A binder for this site on the HTH arsR-type domain-containing protein had to meet two kinds of surface at once: a cluster of acidic side chains, costly to strip of water, and a largely apolar, alanine-rich helical stretch. Single changes to a 93-residue helical minibinder were compared at this site. All structures and shifts in binding were computed, and none was confirmed by measurement.

The target sequence was: MADIFDVIADGTRRDILQLLRERASAGEHGTSVSHIVTDLGVSQPTVSKHLKVLREAELVTVREEGQHRYYSLSPAPLDAVDDWLVPFLDEDLLPAPAGPSTLPEPAVAAADLVGRAAASAKHAWDSAFKRFPGR

The starting binder sequence was: SYRMMFEQMIESLIEAAKGIEDEKTRRAALLALEDMRRDPFFRDRVLRLLEKYLGGDEMYSKERVEELKRRIRRAFRRMAAIKLAKYLKILSQ

Predicted starting complex, target first:
């Protein structure tokens, strides 16, 4: 099984993943190879090779509809990248969070509020502790 | 269920967002939270985090629970920032 970091190190593979995410967010149910070729400007044999690597890493799924294949993002394997990053991006280690640079100050505060409130949402966490007695 | 936990988190956040003083930011935050509720990639990411930390047979330490809460805080803060940027742009048009 290829290392997830090796899989995403390739810029074309990252571009494919980003395209698939964007099209899913636009409501599309998959993206064809020819569409990826056209959008990224990369040859079809190259795109097909990268899709095979991504499929073997379980970062994409394929759906066959008639004679066409449509690829969709399946991002769960990226959890390992996020897990690896946690100790490097721990808020306790940083003097101040570097929020998105394009947000005005009230919106930065709102995003921080959302994060803090989710971590302390009493109803949700009380439900979890009922399932795990012995704390 | 973990899906119910996610819904309860979103509902609590919507109530908290109603208290934001800046009107434009409050409107954007409420739109962002509804968008987050319906975002299957974000929802499934949260569910995988909950399952990772809460789904095993292992005894849970205070440290493990606090780590989960830090991961949840980070995930929600980052997604809220992304969605806020989207809706602030929309509301400025």
């Amino acid at each position: 099984m290829a290392d997830i970091f090796d899989v995403i190190a390739d810029g074309t593979r990252r571009d494919i993943l980003q395209l698939l995410r964007e099209r899913a967010s636009a409501g599309e149910h998959g993206t064809s190879v020819s569409h990826i070729v056209t959008d990224l400007g990369v040859s079809q044999p190259t795109v097909s090779k990268h899709l095979k690597v991504l499929r073997e890493a379980e970062l994409v799924t394929v759906r066959e509809e008639g004679q066409h294949r449509y690829y969709s993002l399946s991002p769960a394997p990226l959890d390992a990248v996020d897990d690896w990053l946690v100790p490097f991006l721990d808020e306790d280690l940083l003097p101040a969070p570097a929020g998105p640079s394009t947000l005005p100050e009230p919106a930065v505060a709102a995003a921080d509020l959302v994060g803090r409130a989710a971590a302390s949402a009493k109803h949700a966490w009380d439900s979890a502790f009922k399932r795990f007695p012995g704390r | 269920s973990y899906r119910m936990m996610f819904e309860q988190m979103i509902e609590s956040l919507i109530e908290a967002a109603k208290g934001i003083e800046d009107e434009k930011t409050r409107r954007a935050a409420l739109l962002a939270l509804e968008d987050m509720r319906r975002d299957p990639f974000f929802r499934d990411r949260v569910l995988r985090l909950l399952e990772k930390y809460l789904g095993g047979d292992e005894m849970y330490s205070k440290e493990r629970v606090e780590e989960l809460k830090r991961r949840i805080r980070r995930a929600f803060r980052r997604m809220a920032a992304i969605k806020l940027a989207k809706y602030l742009k929309i509301l400025s048009q």

Each mutant was made from the best design then available, called the parent, and only an improvement replaced it.

The mutant with tyrosine in place of Ile72 matched the parent in predicted affinity. Both side chains, on the binder's fourth helix, lay against target Ala118 and Trp125. Binder Met9 meanwhile exchanged target Trp125 for Ala118 and Ala121, so the larger ring seemed to redistribute the packing without improving it.

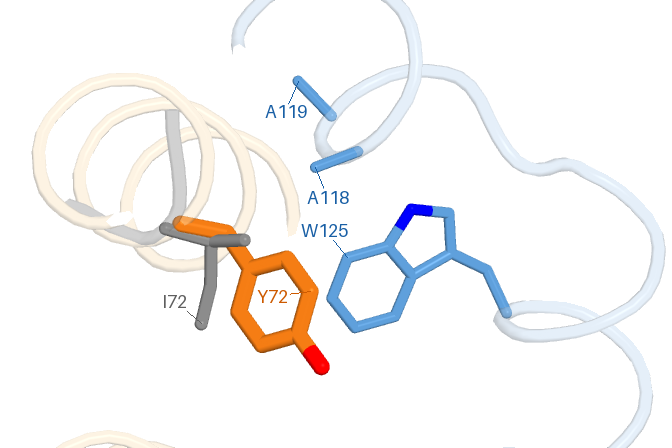
Tyrosine (orange) in place of binder Ile72 (gray), with target Ala118, Ala119 and Trp125 in blue. These views use one predicted model apiece and draw its polar contacts as dashes; some don't hold up in repeat predictions, and the text doesn't count them.

Binding was next examined with valine in place of Phe76, and the computed result was parity. The smaller residue, also on the fourth helix, retained target Val114 and Ala118 and added Gly115, suggesting that this apolar patch did not require an aromatic ring.

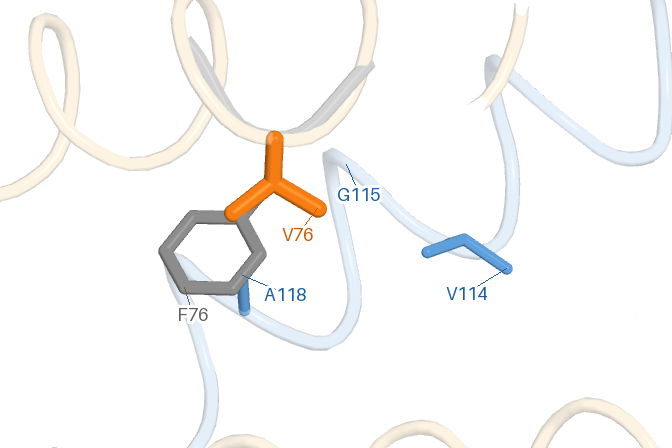
Valine in place of binder Phe76, with target Val114, Gly115 and Ala118.

With phenylalanine in place of Leu84, the binder was expected to bind less strongly. The leucine, farther along the fourth helix, had rested on target Ala110 and Ala111. A rigid ring may have fitted poorly there, but the mutant could not be placed reliably on the target, leaving the cause uncertain.

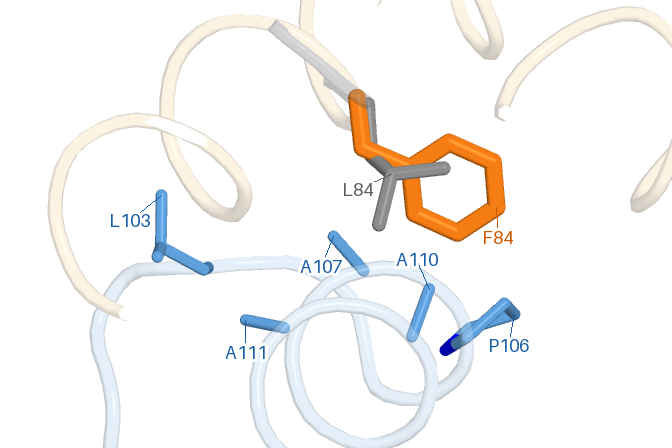
Phenylalanine in place of binder Leu84, with target Ala107, Ala110 and Ala111.

Predicted binding with methionine in place of Tyr2 was on par with that of the parent. This first-helix tyrosine only grazed target Arg131, and methionine found no lasting partner, so little appeared to be at stake.

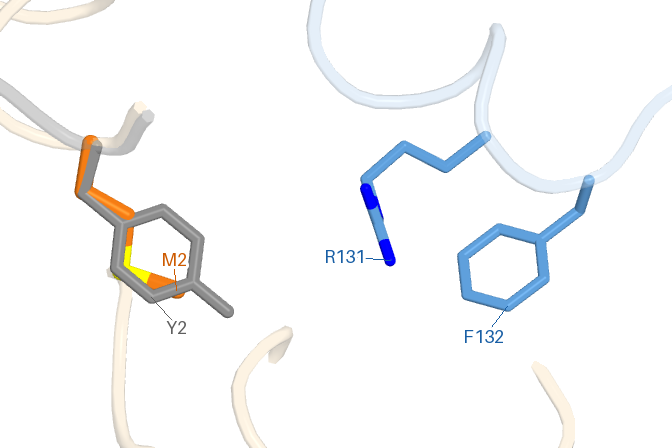
Methionine in place of binder Tyr2, with target Arg131 and Phe132.

Against the parent, isoleucine in place of Arg74 was predicted to give a better binder. The fourth helix gave up a salt bridge to target Asp82, and isoleucine only brushed target Val86 and Asp90. However, a close approach of like charges, binder Arg73 and target Arg116, also disappeared. Thinning this arginine-rich stretch may have relieved repulsion while other binder residues still paired with the aspartate. This mutant became the parent.

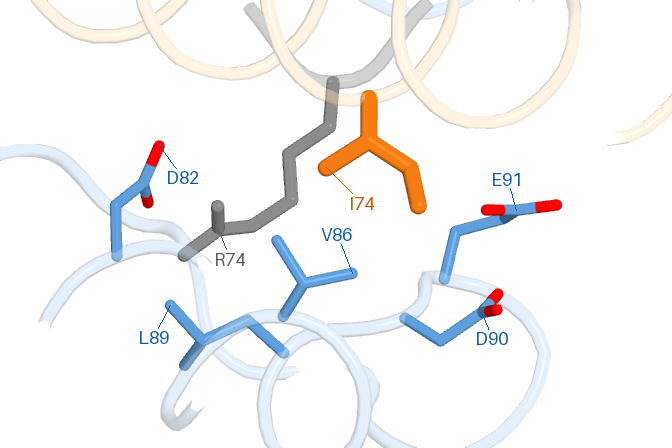
Isoleucine in place of binder Arg74, with target Asp82, Val86 and Asp90.

Valine in place of Leu54 left predicted affinity about level. At this third-helix position, a glancing contact with target Ala128 gave way to packing against Phe129. Binder Gln8, however, lost target His123 and Ala124, which may have offset any benefit.

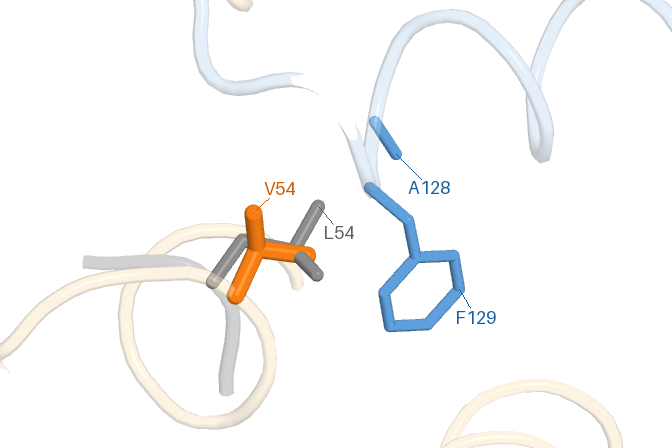
Valine in place of binder Leu54, with target Ala128 and Phe129.

For histidine in place of Arg48, the computed result was a large loss of binding. From the third helix, arginine had lain against target Ala76 and Asp79 and formed a salt bridge with the latter. Histidine still touched the aspartate but made no bridge. Being shorter and mostly uncharged at neutral pH, it was probably a poor partner for the carboxylate.

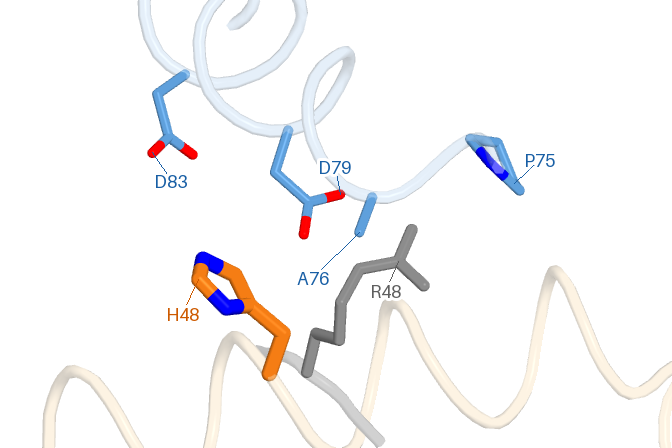
Histidine in place of binder Arg48, with target Ala76, Asp79 and Asp83.

With aspartate in place of Leu54, the binder was expected to hold the target about as strongly. One marginal contact, with target Ala128, was traded for another, with Pro133. Tolerance of both valine and a charged residue suggested a peripheral position.

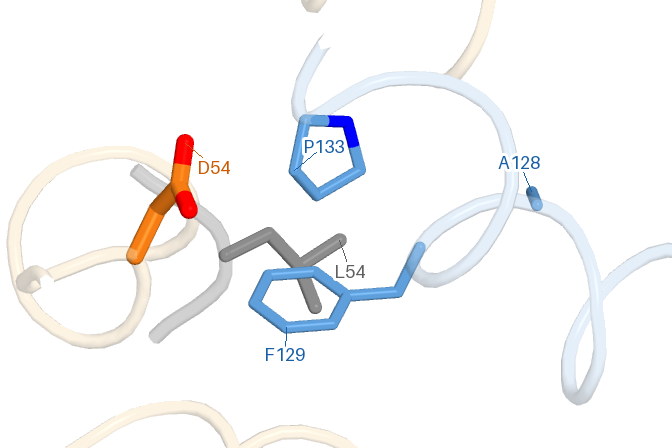
Aspartate in place of binder Leu54, with target Ala128, Phe129 and Pro133.

Modelled binding with lysine in place of Arg48 was far worse than that of the parent. Lysine kept the positive charge, yet scarcely reached target Ala76 and Asp79 and formed no salt bridge. The bridge between binder Arg77 and target Glu91 was also lost. Charge alone therefore seemed insufficient without the reach and broad guanidinium group of arginine.

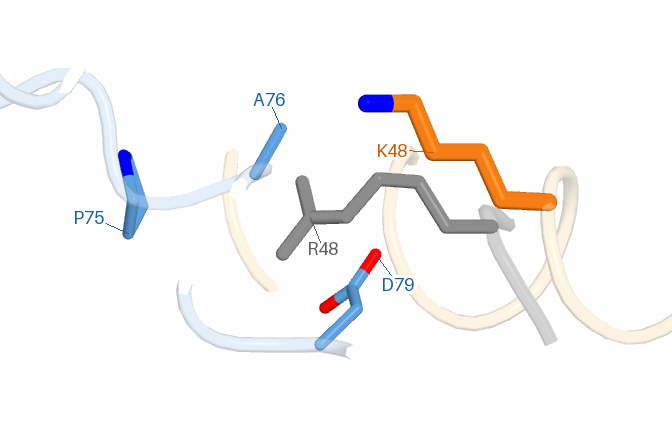
Lysine in place of binder Arg48, with target Pro75, Ala76 and Asp79.

Leucine in place of Thr25 was predicted to make a poorer binder. On the second helix, it kept target Pro106 and added Ala110, but binder Ile20, Leu33 and Phe41 lost their respective contacts with target Leu113, Val114 and Arg21. The longer side chain may have propped the neighbouring surfaces apart.

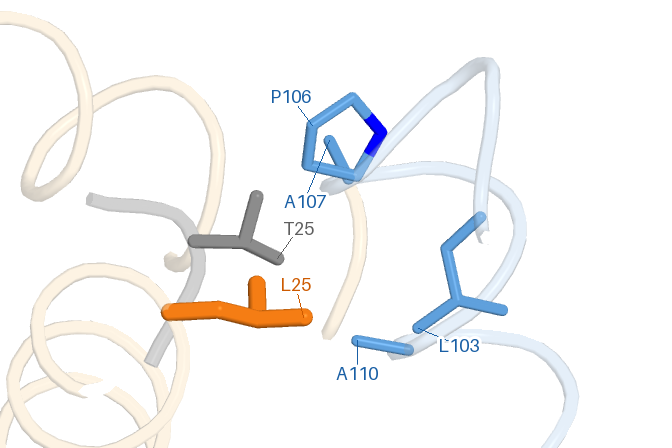
Leucine in place of binder Thr25, with target Pro106, Ala107 and Ala110.

The mutant with valine in place of Thr25 showed parity in predicted affinity. Valine, close to threonine in shape, kept target Pro106 and added Ala107 with no losses elsewhere. Read alongside leucine, this implied that size mattered more here than the hydroxyl group.

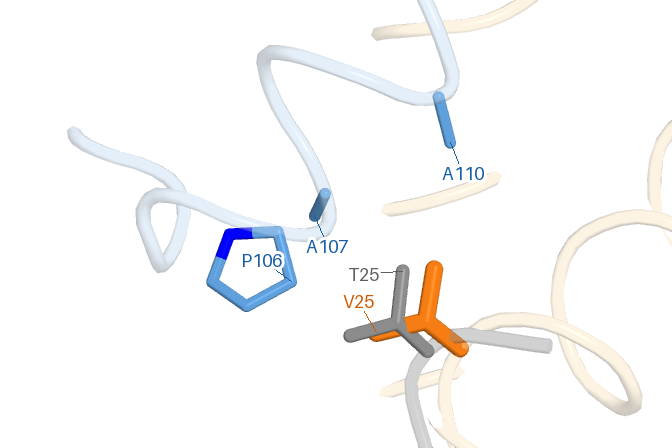
Valine in place of binder Thr25, with target Pro106, Ala107 and Ala110.

When isoleucine in place of Tyr60 was examined, computed binding was essentially unchanged. Neither residue at this loop position held a steady contact with the target in this comparison, which probably explained the indifference.

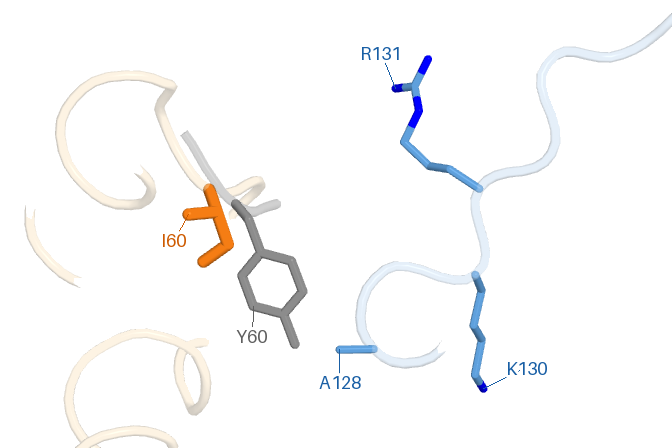
Isoleucine in place of binder Tyr60, with target Ala128, Lys130 and Arg131.

With lysine in place of Arg45, the binder was expected to bind more strongly. This third-helix arginine had packed against target Asp79 and formed salt bridges with Asp79, Asp82 and Asp83. Lysine retained only the bridges to Asp79 and Asp82, so the contacts did not explain the gain, although its more compact charged group may have suited a crowded patch. The change was carried forward alongside Ile74.

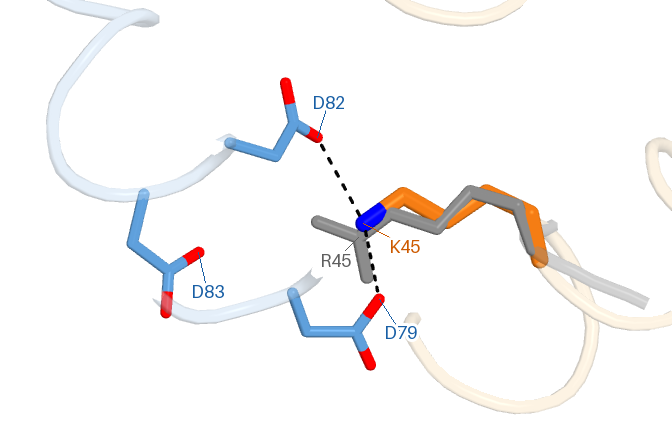
Lysine in place of binder Arg45, with target Asp79, Asp82 and Asp83.

Predicted binding with glycine in place of Asp57 was comparable to that of the new parent. This loop position had no stable target partner before or after, and the lost charge and added flexibility apparently mattered little.

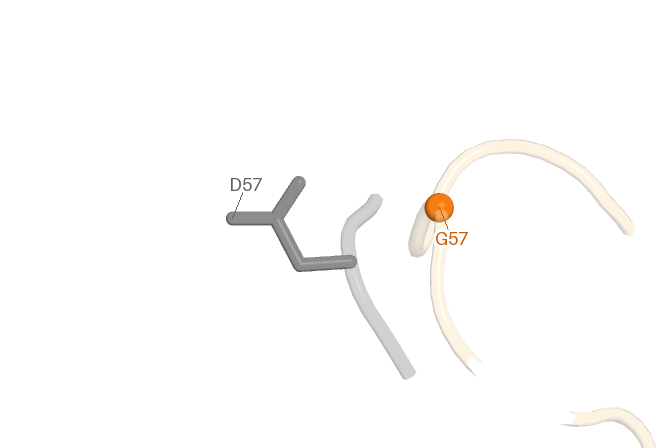
Glycine in place of binder Asp57, with no target residue near enough to be drawn.

Against the parent, tyrosine in place of Arg48 was predicted to leave a far poorer binder. Tyrosine touched target Asp79 and hydrogen-bonded to Asp83, but the salt bridge and the contact with Ala76 were gone. As with histidine and lysine, the missing ion pair with target Asp79 was the likeliest cause, and a neutral hydrogen bond did not appear to compensate.

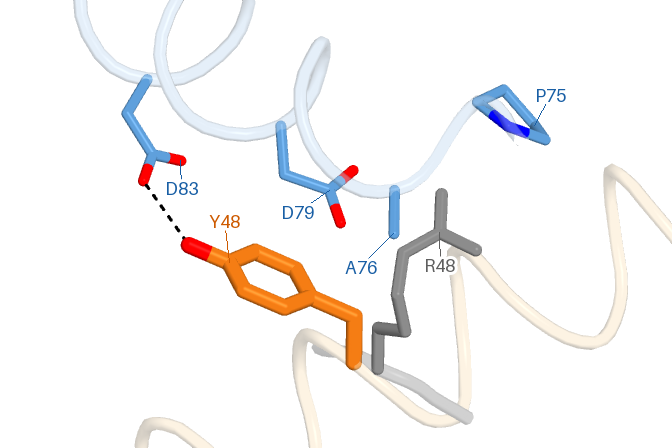
Tyrosine in place of binder Arg48, with target Ala76, Asp79 and Asp83.

Alanine in place of Ser12 yielded much the same predicted affinity. The first-helix serine had skimmed target Ala121, and alanine made similarly faint contact with Ala117, Ala121 and Ala124. The binder shifted on the target, its Leu54 gaining target Phe132 while contacts made by binder Met5, Gln8 and Asp22 were lost, with no evident net effect.

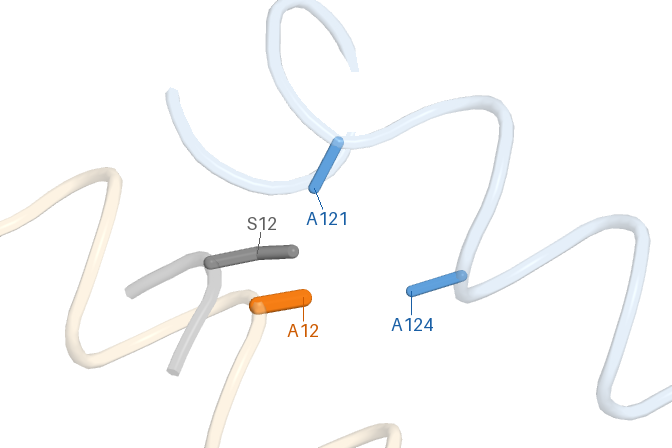
Alanine in place of binder Ser12, with target Ala121 and Ala124.

For alanine in place of Leu13, the computed result was a gain in binding over the parent. Leucine had covered target Val114, Ala117 and Ala118, whereas alanine touched only Val114. Along the same helix, however, binder Gln8 and Ser12 gained hydrogen bonds to the backbone of target Ala124 and Ala117, respectively, and binder Met9 reached target Ala118. Removing bulk probably let the helices settle closer, outweighing the lost contacts of binder Asp22 with target Pro106 and binder Ile72 with target Trp125. This mutant became the parent.

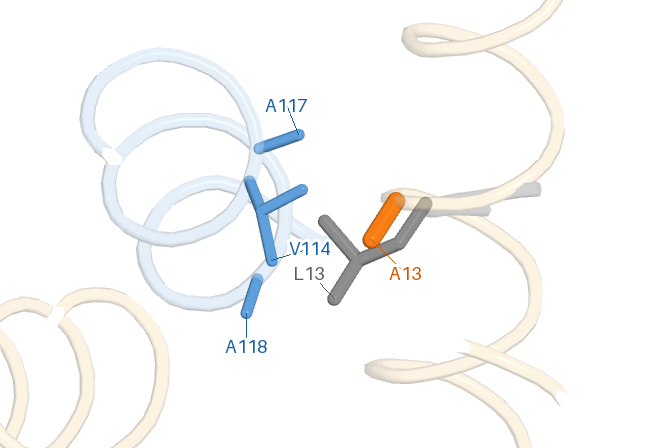
Alanine in place of binder Leu13, with target Val114, Ala117 and Ala118.

With glycine in place of Met9, the binder was expected to bind about as strongly as before. Methionine had packed from the first helix against target Ala118, Ala124 and Trp125, while glycine hardly met Ala118 and Ala121. The contacts did not explain why this loss was tolerated, and methionine was retained.

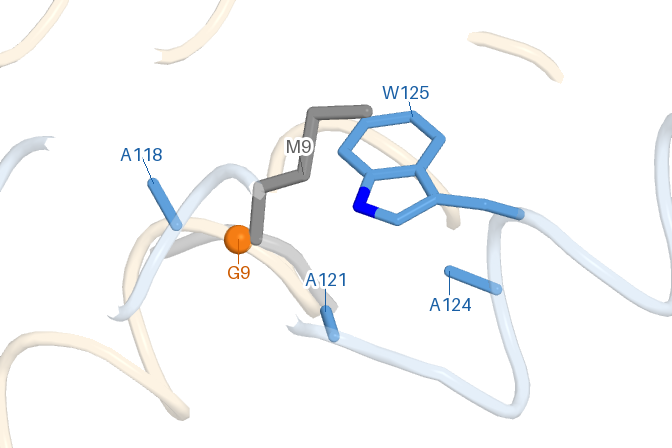
Glycine in place of binder Met9, with target Ala118, Ala121, Ala124 and Trp125.

The best design overall combined isoleucine in place of Arg74, lysine in place of Arg45 and alanine in place of Leu13. It was predicted to bind far better than the starting binder, and its interface was modelled with confidence.

Its sequence was: SYRMMFEQMIESAIEAAKGIEDEKTRRAALLALEDMRRDPFFRDKVLRLLEKYLGGDEMYSKERVEELKRRIRIAFRRMAAIKLAKYLKILSQ

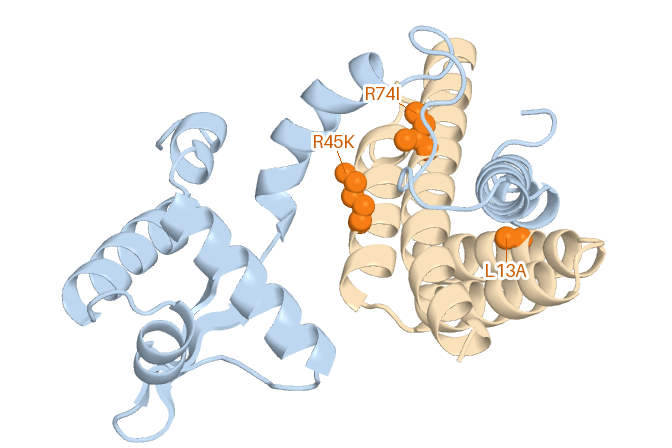
The final complex, with the target pale blue, the binder pale orange and the side chains of binder Ala13, Lys45 and Ile74 as orange spheres.

Taken together, the predictions favored precisely placed positive charge opposite target Asp79, Asp82 and Asp83. The clearest requirement was arginine at binder position 48, while lysine was preferred to arginine at 45 and uncharged isoleucine to arginine at 74. Binder Lys52, Arg71 and Arg78 completed the modelled network, although they were never varied.

Along the target's apolar stretch, the predictions favored side chains of modest size: alanine at binder position 13, threonine or valine at 25, and leucine at 84. Binder positions 72 and 76 also packed there but accepted either the branched or the aromatic residue tried, and positions 2, 9, 12, 54, 57 and 60 tolerated their changes. The choices predicted to weaken binding were replacing Arg48, even with lysine, and placing extra bulk at 13, 25 or, with less structural support, 84.